Single-residue edits to a minibinder against a CobW C-terminal domain-containing protein

The target was a CobW C-terminal domain-containing protein from Bacillota.

Target sequence: MHEAAVSRTVELRPPHPLSAGELEGIVSRLLLRLAEGLSIKGVVPGHIKAFVAEGEPYAAFSCTKPGKVVTRASKDWSGSVFLKPSLSLNVVVFGPAKDEVENLVEKCLVDLPQ

Starting binder sequence: MSERSREFEEALARLVESLEEWERANGLPPAYAFFAKELGEELFEAEPSDLDRKAALLFVRQLKREVGGEYRPAIDAFEDALRR

A model of the two together, with the target as the first chain:
Amino acid sequence: MHEAAVSRTVELRPPHPLSAGELEGIVSRLLLRLAEGLSIKGVVPGHIKAFVAEGEPYAAFSCTKPGKVVTRASKDWSGSVFLKPSLSLNVVVFGPAKDEVENLVEKCLVDLPQ
Amino acid sequence: MSERSREFEEALARLVESLEEWERANGLPPAYAFFAKELGEELFEAEPSDLDRKAALLFVRQLKREVGGEYRPAIDAFEDALRR
């Protein structure tokens, strides 16, 4: 059984400032795409997590199955506006080879605002 | 609360604090600190499967490759707690 741990950190560069809700939508769709590509029998065999921040406001996202993303955010998150937030992604999965996971991650990241 | 549970919580808290310090010192967002915190809380609050424990140990192995040596004792302590 293959094991893969893949991390990436990118700076998002949206064409206009993002609300918290807009940013949550972008990140949740990213995790759901990854979960769909990595799940086996409706379950992610591991974890897919993201941490998003710009200064003090932050939110953490976790997805262990297709269709559900759990979000935990700082108190100041919902009232914040994001210009160049940092997104850190961590994918830990069993089954697929590391290069398969890396390729999927890079494919999904290419579609983020830049 | 059992002695093992207390030891796990203490090891997790030490790891999170060390990762926050390492990330701050390197100008990084506290992403690994938060990933460790969430992972540890998930393991503590649910009956962990063998897969959950293996995923945590794989994350620890990733930390050992990426995090500076002065923070290694906290990573090792957390690993020891996971293996109990």

All structures and effects described here were derived by computation, and none was measured in an experiment.

1. Candidate E38->M was predicted to be affinity-enhancing relative to the starting design. In helix 2 of the binder, E38 had formed a salt bridge with target K49. Methionine gave up that bridge and lay against K49, A60, F61 and S62 on the target's strands, while binder E42 gained a hydrogen bond to target S62. A flexible nonpolar side chain probably covered this surface better than a carboxylate, particularly as E42 already offered K49 a charged partner. The candidate became the parent, the design on which further edits were made.

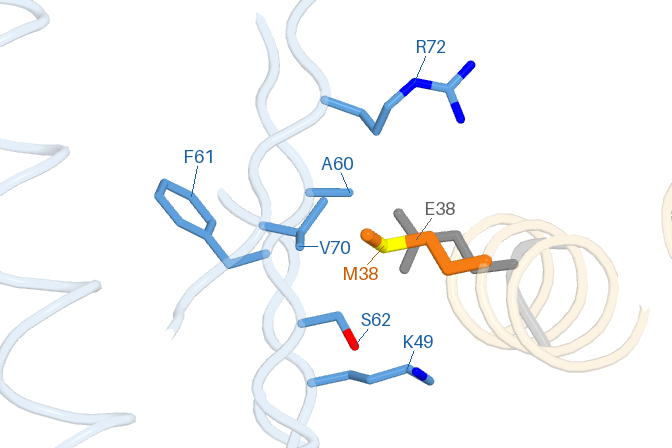
The E38->M edit, with the old side chain in gray, the new one in orange and target residues K49, A60, F61, S62, V70 and R72 in blue. Each close-up shows one of several predicted models, with close polar atoms joined by dashes; the discussion ignores those that don't recur across predictions.

2. Put simply, A55->G was predicted to leave the binder sticking to the target about as tightly as before. A55, in helix 3, had rested against target G46, whereas glycine only grazed target V92 and F94. The alanine methyl group therefore appeared to contribute little in this parent. The edit was not carried forward.

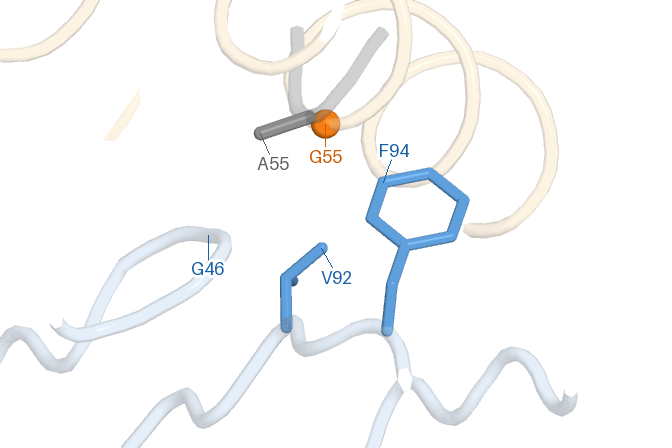
The A55->G edit, shown with target G46, V92 and F94.

3. F34->H in the binder, when compared with the parent, produced tighter predicted binding. F34, in helix 2, had contacted target F51, Y58 and A60, and histidine kept the two aromatic partners but not A60. Nearby, binder M38 gained a contact with target V70, and binder F35 lost one with target S88. A smaller, more polar ring may have suited the aromatic patch while letting the helix settle differently, although the contacts alone did not establish the cause. This candidate, carrying M38 and H34, became the parent.

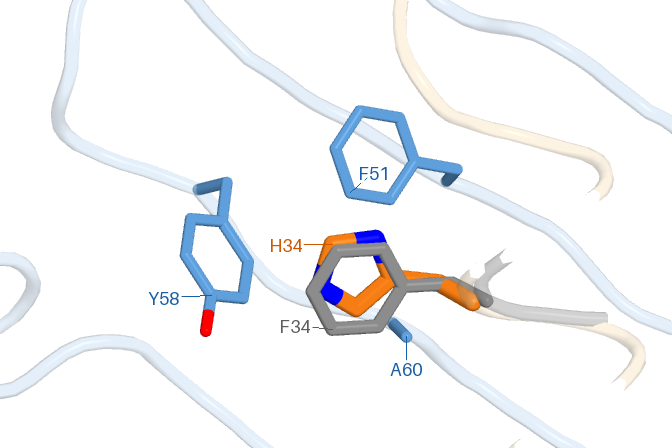
The F34->H edit beside target F51, Y58 and A60.

4. With L51->F, the modelled complex seemed more loosely bound than that of the parent. Binder L51, in helix 3, had sat against the target's loop residue P45 and strand residue F94, and phenylalanine met the same two partners. The contacts thus did not explain the decline, though a larger, rigid ring may have fitted between loop and strand less well than leucine. L51 was retained.

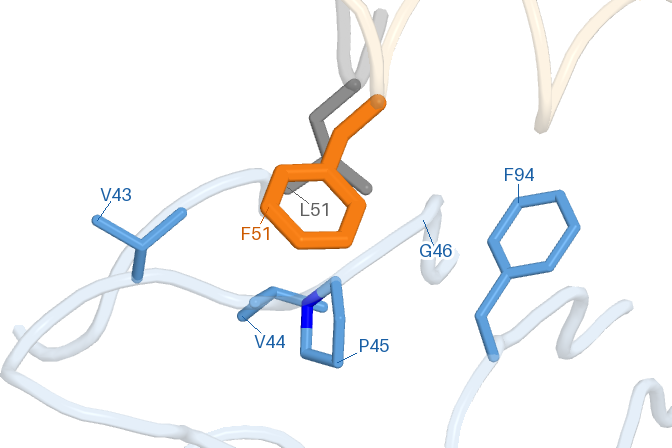
The L51->F edit, shown with target V43, V44, P45, G46 and F94.

5. H34->I: computed binding deteriorated sharply versus the parent. Isoleucine still touched target F51 and Y58, but binder M38 lost target V70 and binder A55 lost target H47, which binder F59 now contacted. Binder K37 also came up against target R72, bringing two positive charges together. Since both phenylalanine and histidine had fared better here, the site probably preferred a flat ring to a β-branched side chain, and charge repulsion may have added to the cost. H34 was retained.

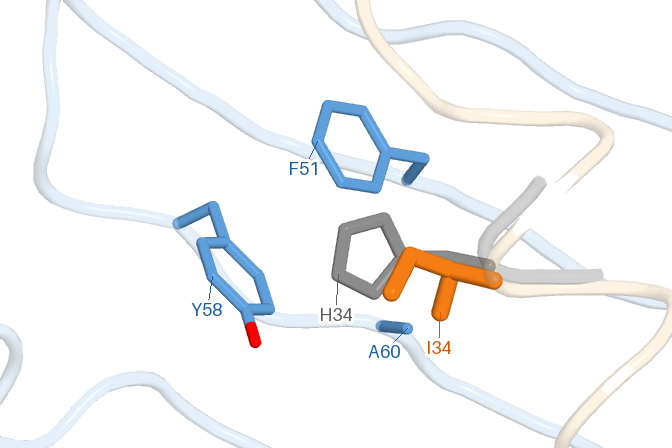
The H34->I edit beside target F51, Y58 and A60.

6. Candidate M38->F was predicted to be strongly affinity-lowering. In the parent, M38 stretched across target A60, F61, S62, V70 and R72. With phenylalanine, the binder could not be placed reliably on the target, so no new contacts could be assigned. Taken with the earlier glutamate, this suggested that the position benefited from a nonpolar side chain only if it was slim and flexible enough to follow the surface. The parent kept M38.

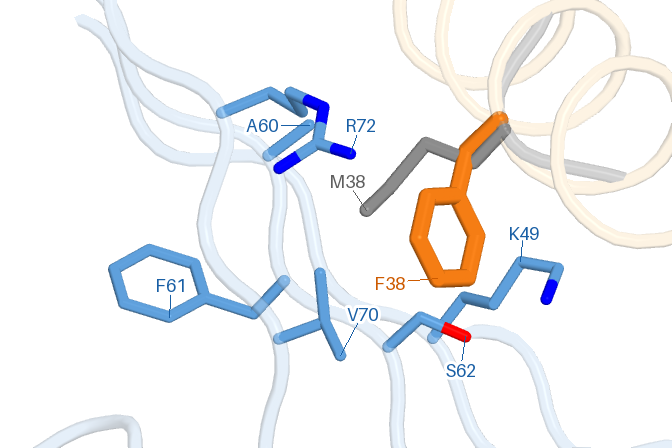
The M38->F edit laid onto the parent's pose, with target K49, A60, F61, S62, V70 and R72.

7. In short, A31->K made the binder stick to the target far less tightly in the prediction. Both alanine and lysine at this helix 2 position touched target F51, but with lysine, binder H34 lost its own contact with that ring. Binder Y32 also lost its hydrogen bond to target S7, and binder A55 parted from target H47. New contacts from binder P30 to target Y58 and from binder E42 to target T64 did not compensate. The long, charged side chain probably displaced its neighbors at a spot better suited to a small residue. The edit was discarded.

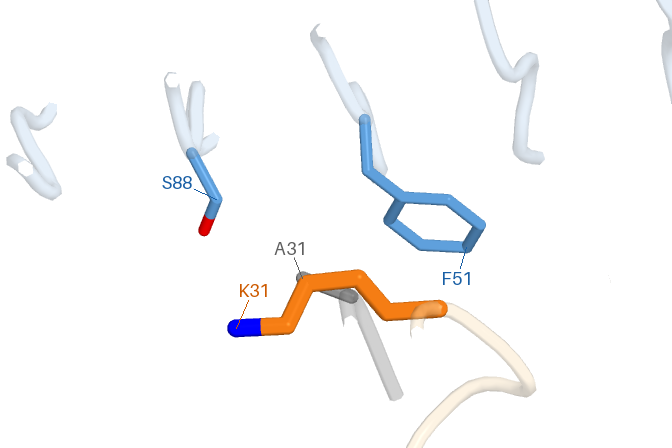
The A31->K edit, shown with target F51 and S88.

8. F35->Q, when compared with the parent, produced roughly equivalent predicted binding. F35, in helix 2, had lain over target K49, A50, F51 and N90. Glutamine kept K49 and N90 and formed a hydrogen bond to the latter, while binder L58 gained a contact with target V93. The added polar interaction may have offset the loss of aromatic packing. The parent kept F35.

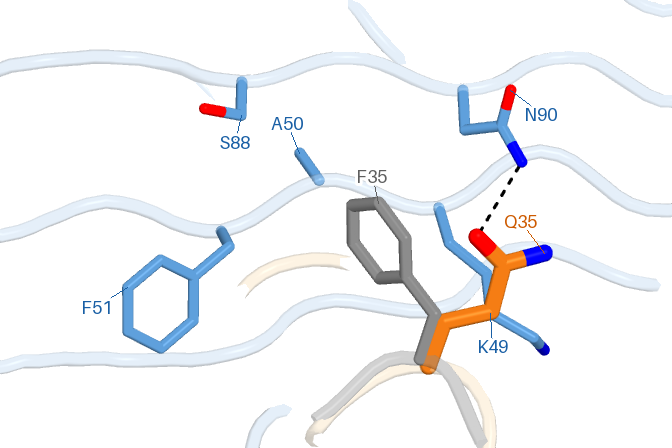
The F35->Q edit among target K49, A50, F51, S88 and N90.

9. With E42->K, the complex was predicted to be far more loosely bound. E42, in helix 2, had made a salt bridge with target K49 and a hydrogen bond to target S62, and the lysine candidate yielded no dependable bound structure. Reversing the charge presumably replaced attraction to K49 with repulsion, in a parent that no longer had the bridge from position 38. The edit was not kept.

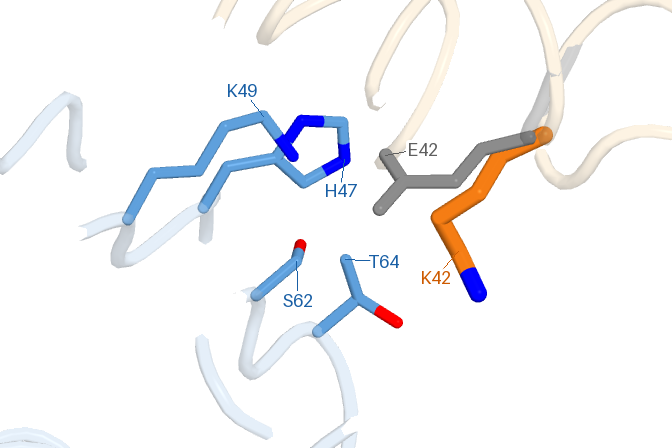
The E42->K edit laid onto the parent's pose, with target H47, K49, S62 and T64.

10. F35->W: computed binding held about steady versus the parent. Tryptophan preserved the contacts of phenylalanine with target K49, A50, F51 and N90, extended to S88 and L89, and formed a hydrogen bond to the backbone of A50. Binder L58 also reached target V93, but binder Y32 lost its hydrogen bond to target S7. The gains and the loss may have cancelled, so that a wider footprint brought no net benefit. F35 again stayed in place.

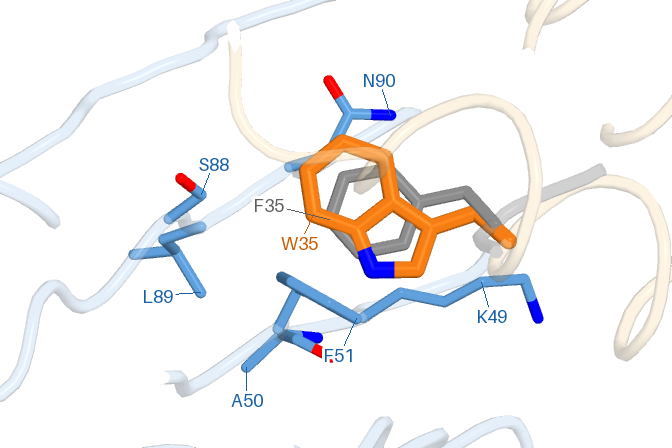
The F35->W edit among target K49, A50, F51, S88, L89 and N90.

11. Candidate F59->M was classed by the prediction as affinity-lowering. F59, in helix 3, had only brushed target N90 and V92, and methionine made no consistent contact with the target. Binder H34 meanwhile gained a hydrogen bond to target Y58. These small changes did not readily account for the decline, although the ring may have supported the packing of the binder's own helices. The parent was unchanged.

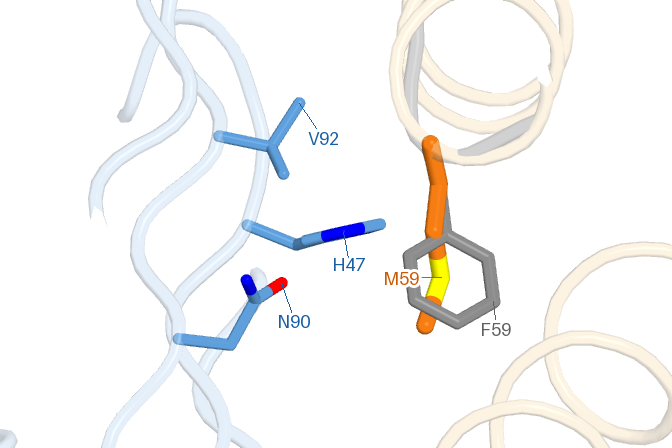
The F59->M edit, shown with target H47, N90 and V92.

12. Put simply, E42->M was predicted to make the binder stick much less tightly. Methionine could not reproduce the glutamate's salt bridge to target K49 and was a poor substitute in the hydrogen bond to target S62, and the modelled complex was too uncertain to interpret. Since a neutral replacement, like the positive one, was very costly, the carboxylate itself appeared to matter. The exchange that had helped at position 38 thus did not transfer one helical turn along, and E42 was retained.

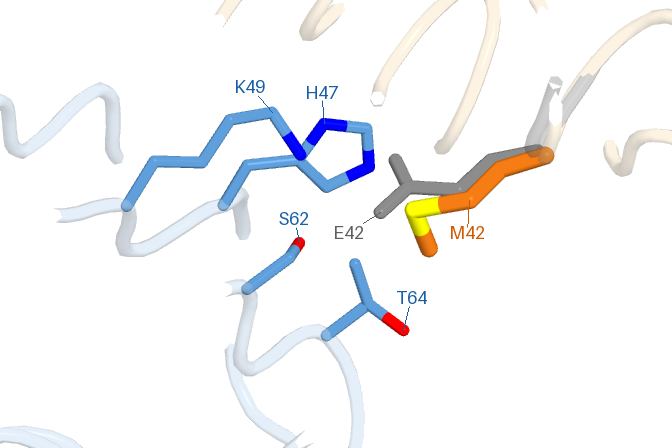
The E42->M edit laid onto the parent's pose, with target H47, K49, S62 and T64.

13. Q62->F in the binder, when compared with the parent, produced much looser predicted binding. Q62, in helix 3, had touched target A5 and formed hydrogen bonds to target S7 and N90, linking two strands. No trustworthy binding arrangement emerged with phenylalanine. Its ring had neither the donor nor the acceptor of the amide and probably crowded a polar site. The edit was discarded.

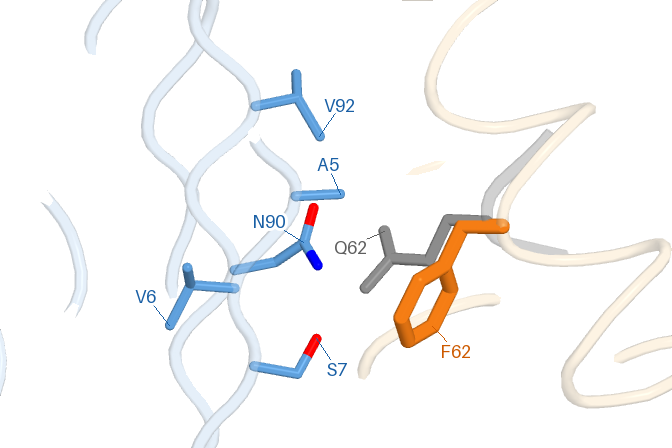
The Q62->F edit laid onto the parent's pose, with target A5, V6, S7, N90 and V92.

14. With F35->Y, the complex seemed far more loosely bound in the calculation. The parent's F35 had covered target K49, A50, F51 and N90, but the tyrosine candidate gave no reliable pose for comparison. Neither size nor polarity alone explained this, since the larger tryptophan and the polar glutamine had both been tolerated. One possibility was that a hydroxyl fixed at the tip of the ring pointed where it had no room or no partner. The parent kept F35.

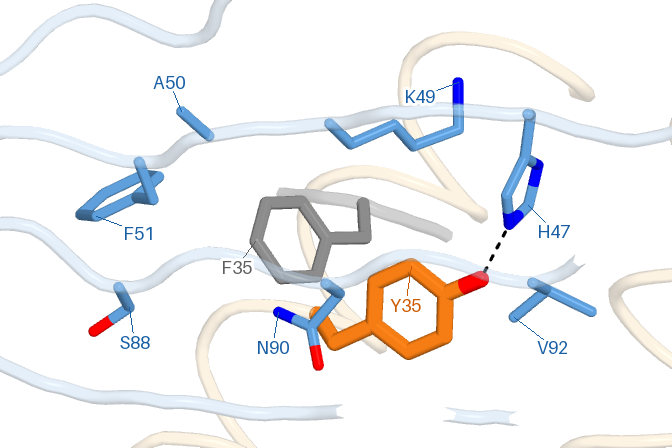
The F35->Y edit laid onto the parent's pose, with target H47, K49, A50, F51, S88, N90 and V92.

15. L51->E: predicted binding deteriorated greatly versus the parent. Where leucine had met target P45 and F94, glutamate held no lasting contact, and binder A55 also lost target H47. A carboxylate was probably a poor match for this nonpolar patch, where it would have to shed water without finding a countercharge. Together with the milder decline for phenylalanine, this pointed to a preference for a medium-sized hydrophobic residue. L51 was retained.

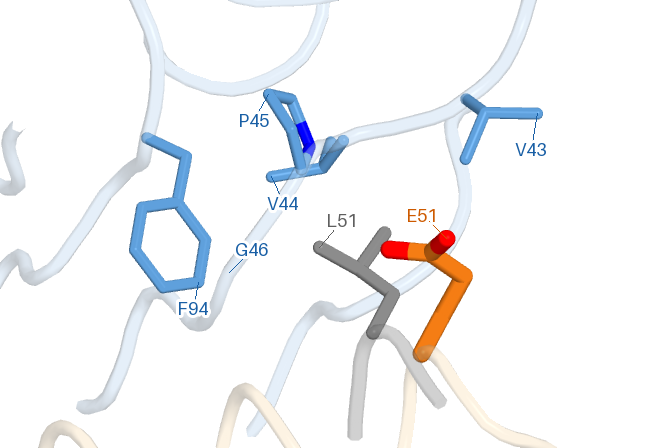
The L51->E edit, shown with target V43, V44, P45, G46 and F94.

16. Candidate A55->D was predicted to be affinity-lowering. In the parent, A55 lay against target G46 and H47. Aspartate kept only G46, and binder L51 lost its contact with target P45. Given that glycine had been tolerated in an earlier parent, this position seemed to accept the loss of a methyl group more readily than added bulk and charge. The edit was not carried forward.

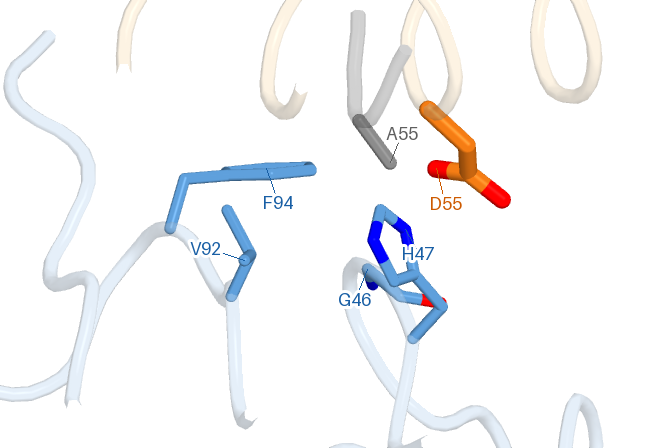
The A55->D edit beside target G46, H47, V92 and F94.

The best design overall combined E38->M and F34->H. It was predicted to bind better than the starting design, and its interface was modelled with confidence.

Final binder sequence: MSERSREFEEALARLVESLEEWERANGLPPAYAHFAKMLGEELFEAEPSDLDRKAALLFVRQLKREVGGEYRPAIDAFEDALRR

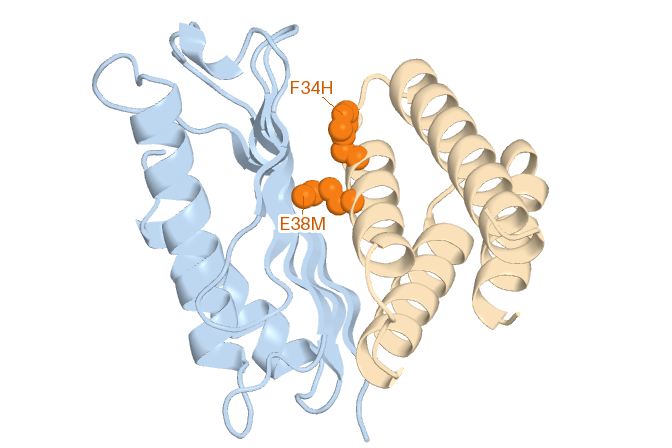
The whole final complex, with the target in pale blue, the binder in pale orange and the side chains from E38->M and F34->H as orange spheres.

The predictions favored a binder that laid helices 2 and 3 across the target's strands, with fitted nonpolar contacts beside a few polar anchors. On helix 2, they favored a small residue at 31 against target F51, a flat ring at 34 against target F51 and Y58 (histidine was the best tried), and a flexible methionine at 38 over target A60, F61, S62, V70 and R72. Position 42 called for glutamate, paired with target K49 and S62, while position 35 accepted phenylalanine, glutamine or tryptophan.

On helix 3, they favored leucine at 51 against target P45 and F94, a very small residue at 55, phenylalanine at 59 despite its marginal contact, and glutamine at 62 to bridge target S7 and N90. The final model also kept salt bridges from binder E41 to target R72 and from binder R61 to target E3, along with the packing of binder K54 and L58 against target F94, but those binder positions were not edited.

The predictions weighed most heavily against removing the polar anchors at binder positions 42 and 62, and against lysine at 31, isoleucine at 34, tyrosine at 35, phenylalanine at 38 and glutamate at 51. Phenylalanine at 51, aspartate at 55 and methionine at 59 carried smaller but clear predicted costs.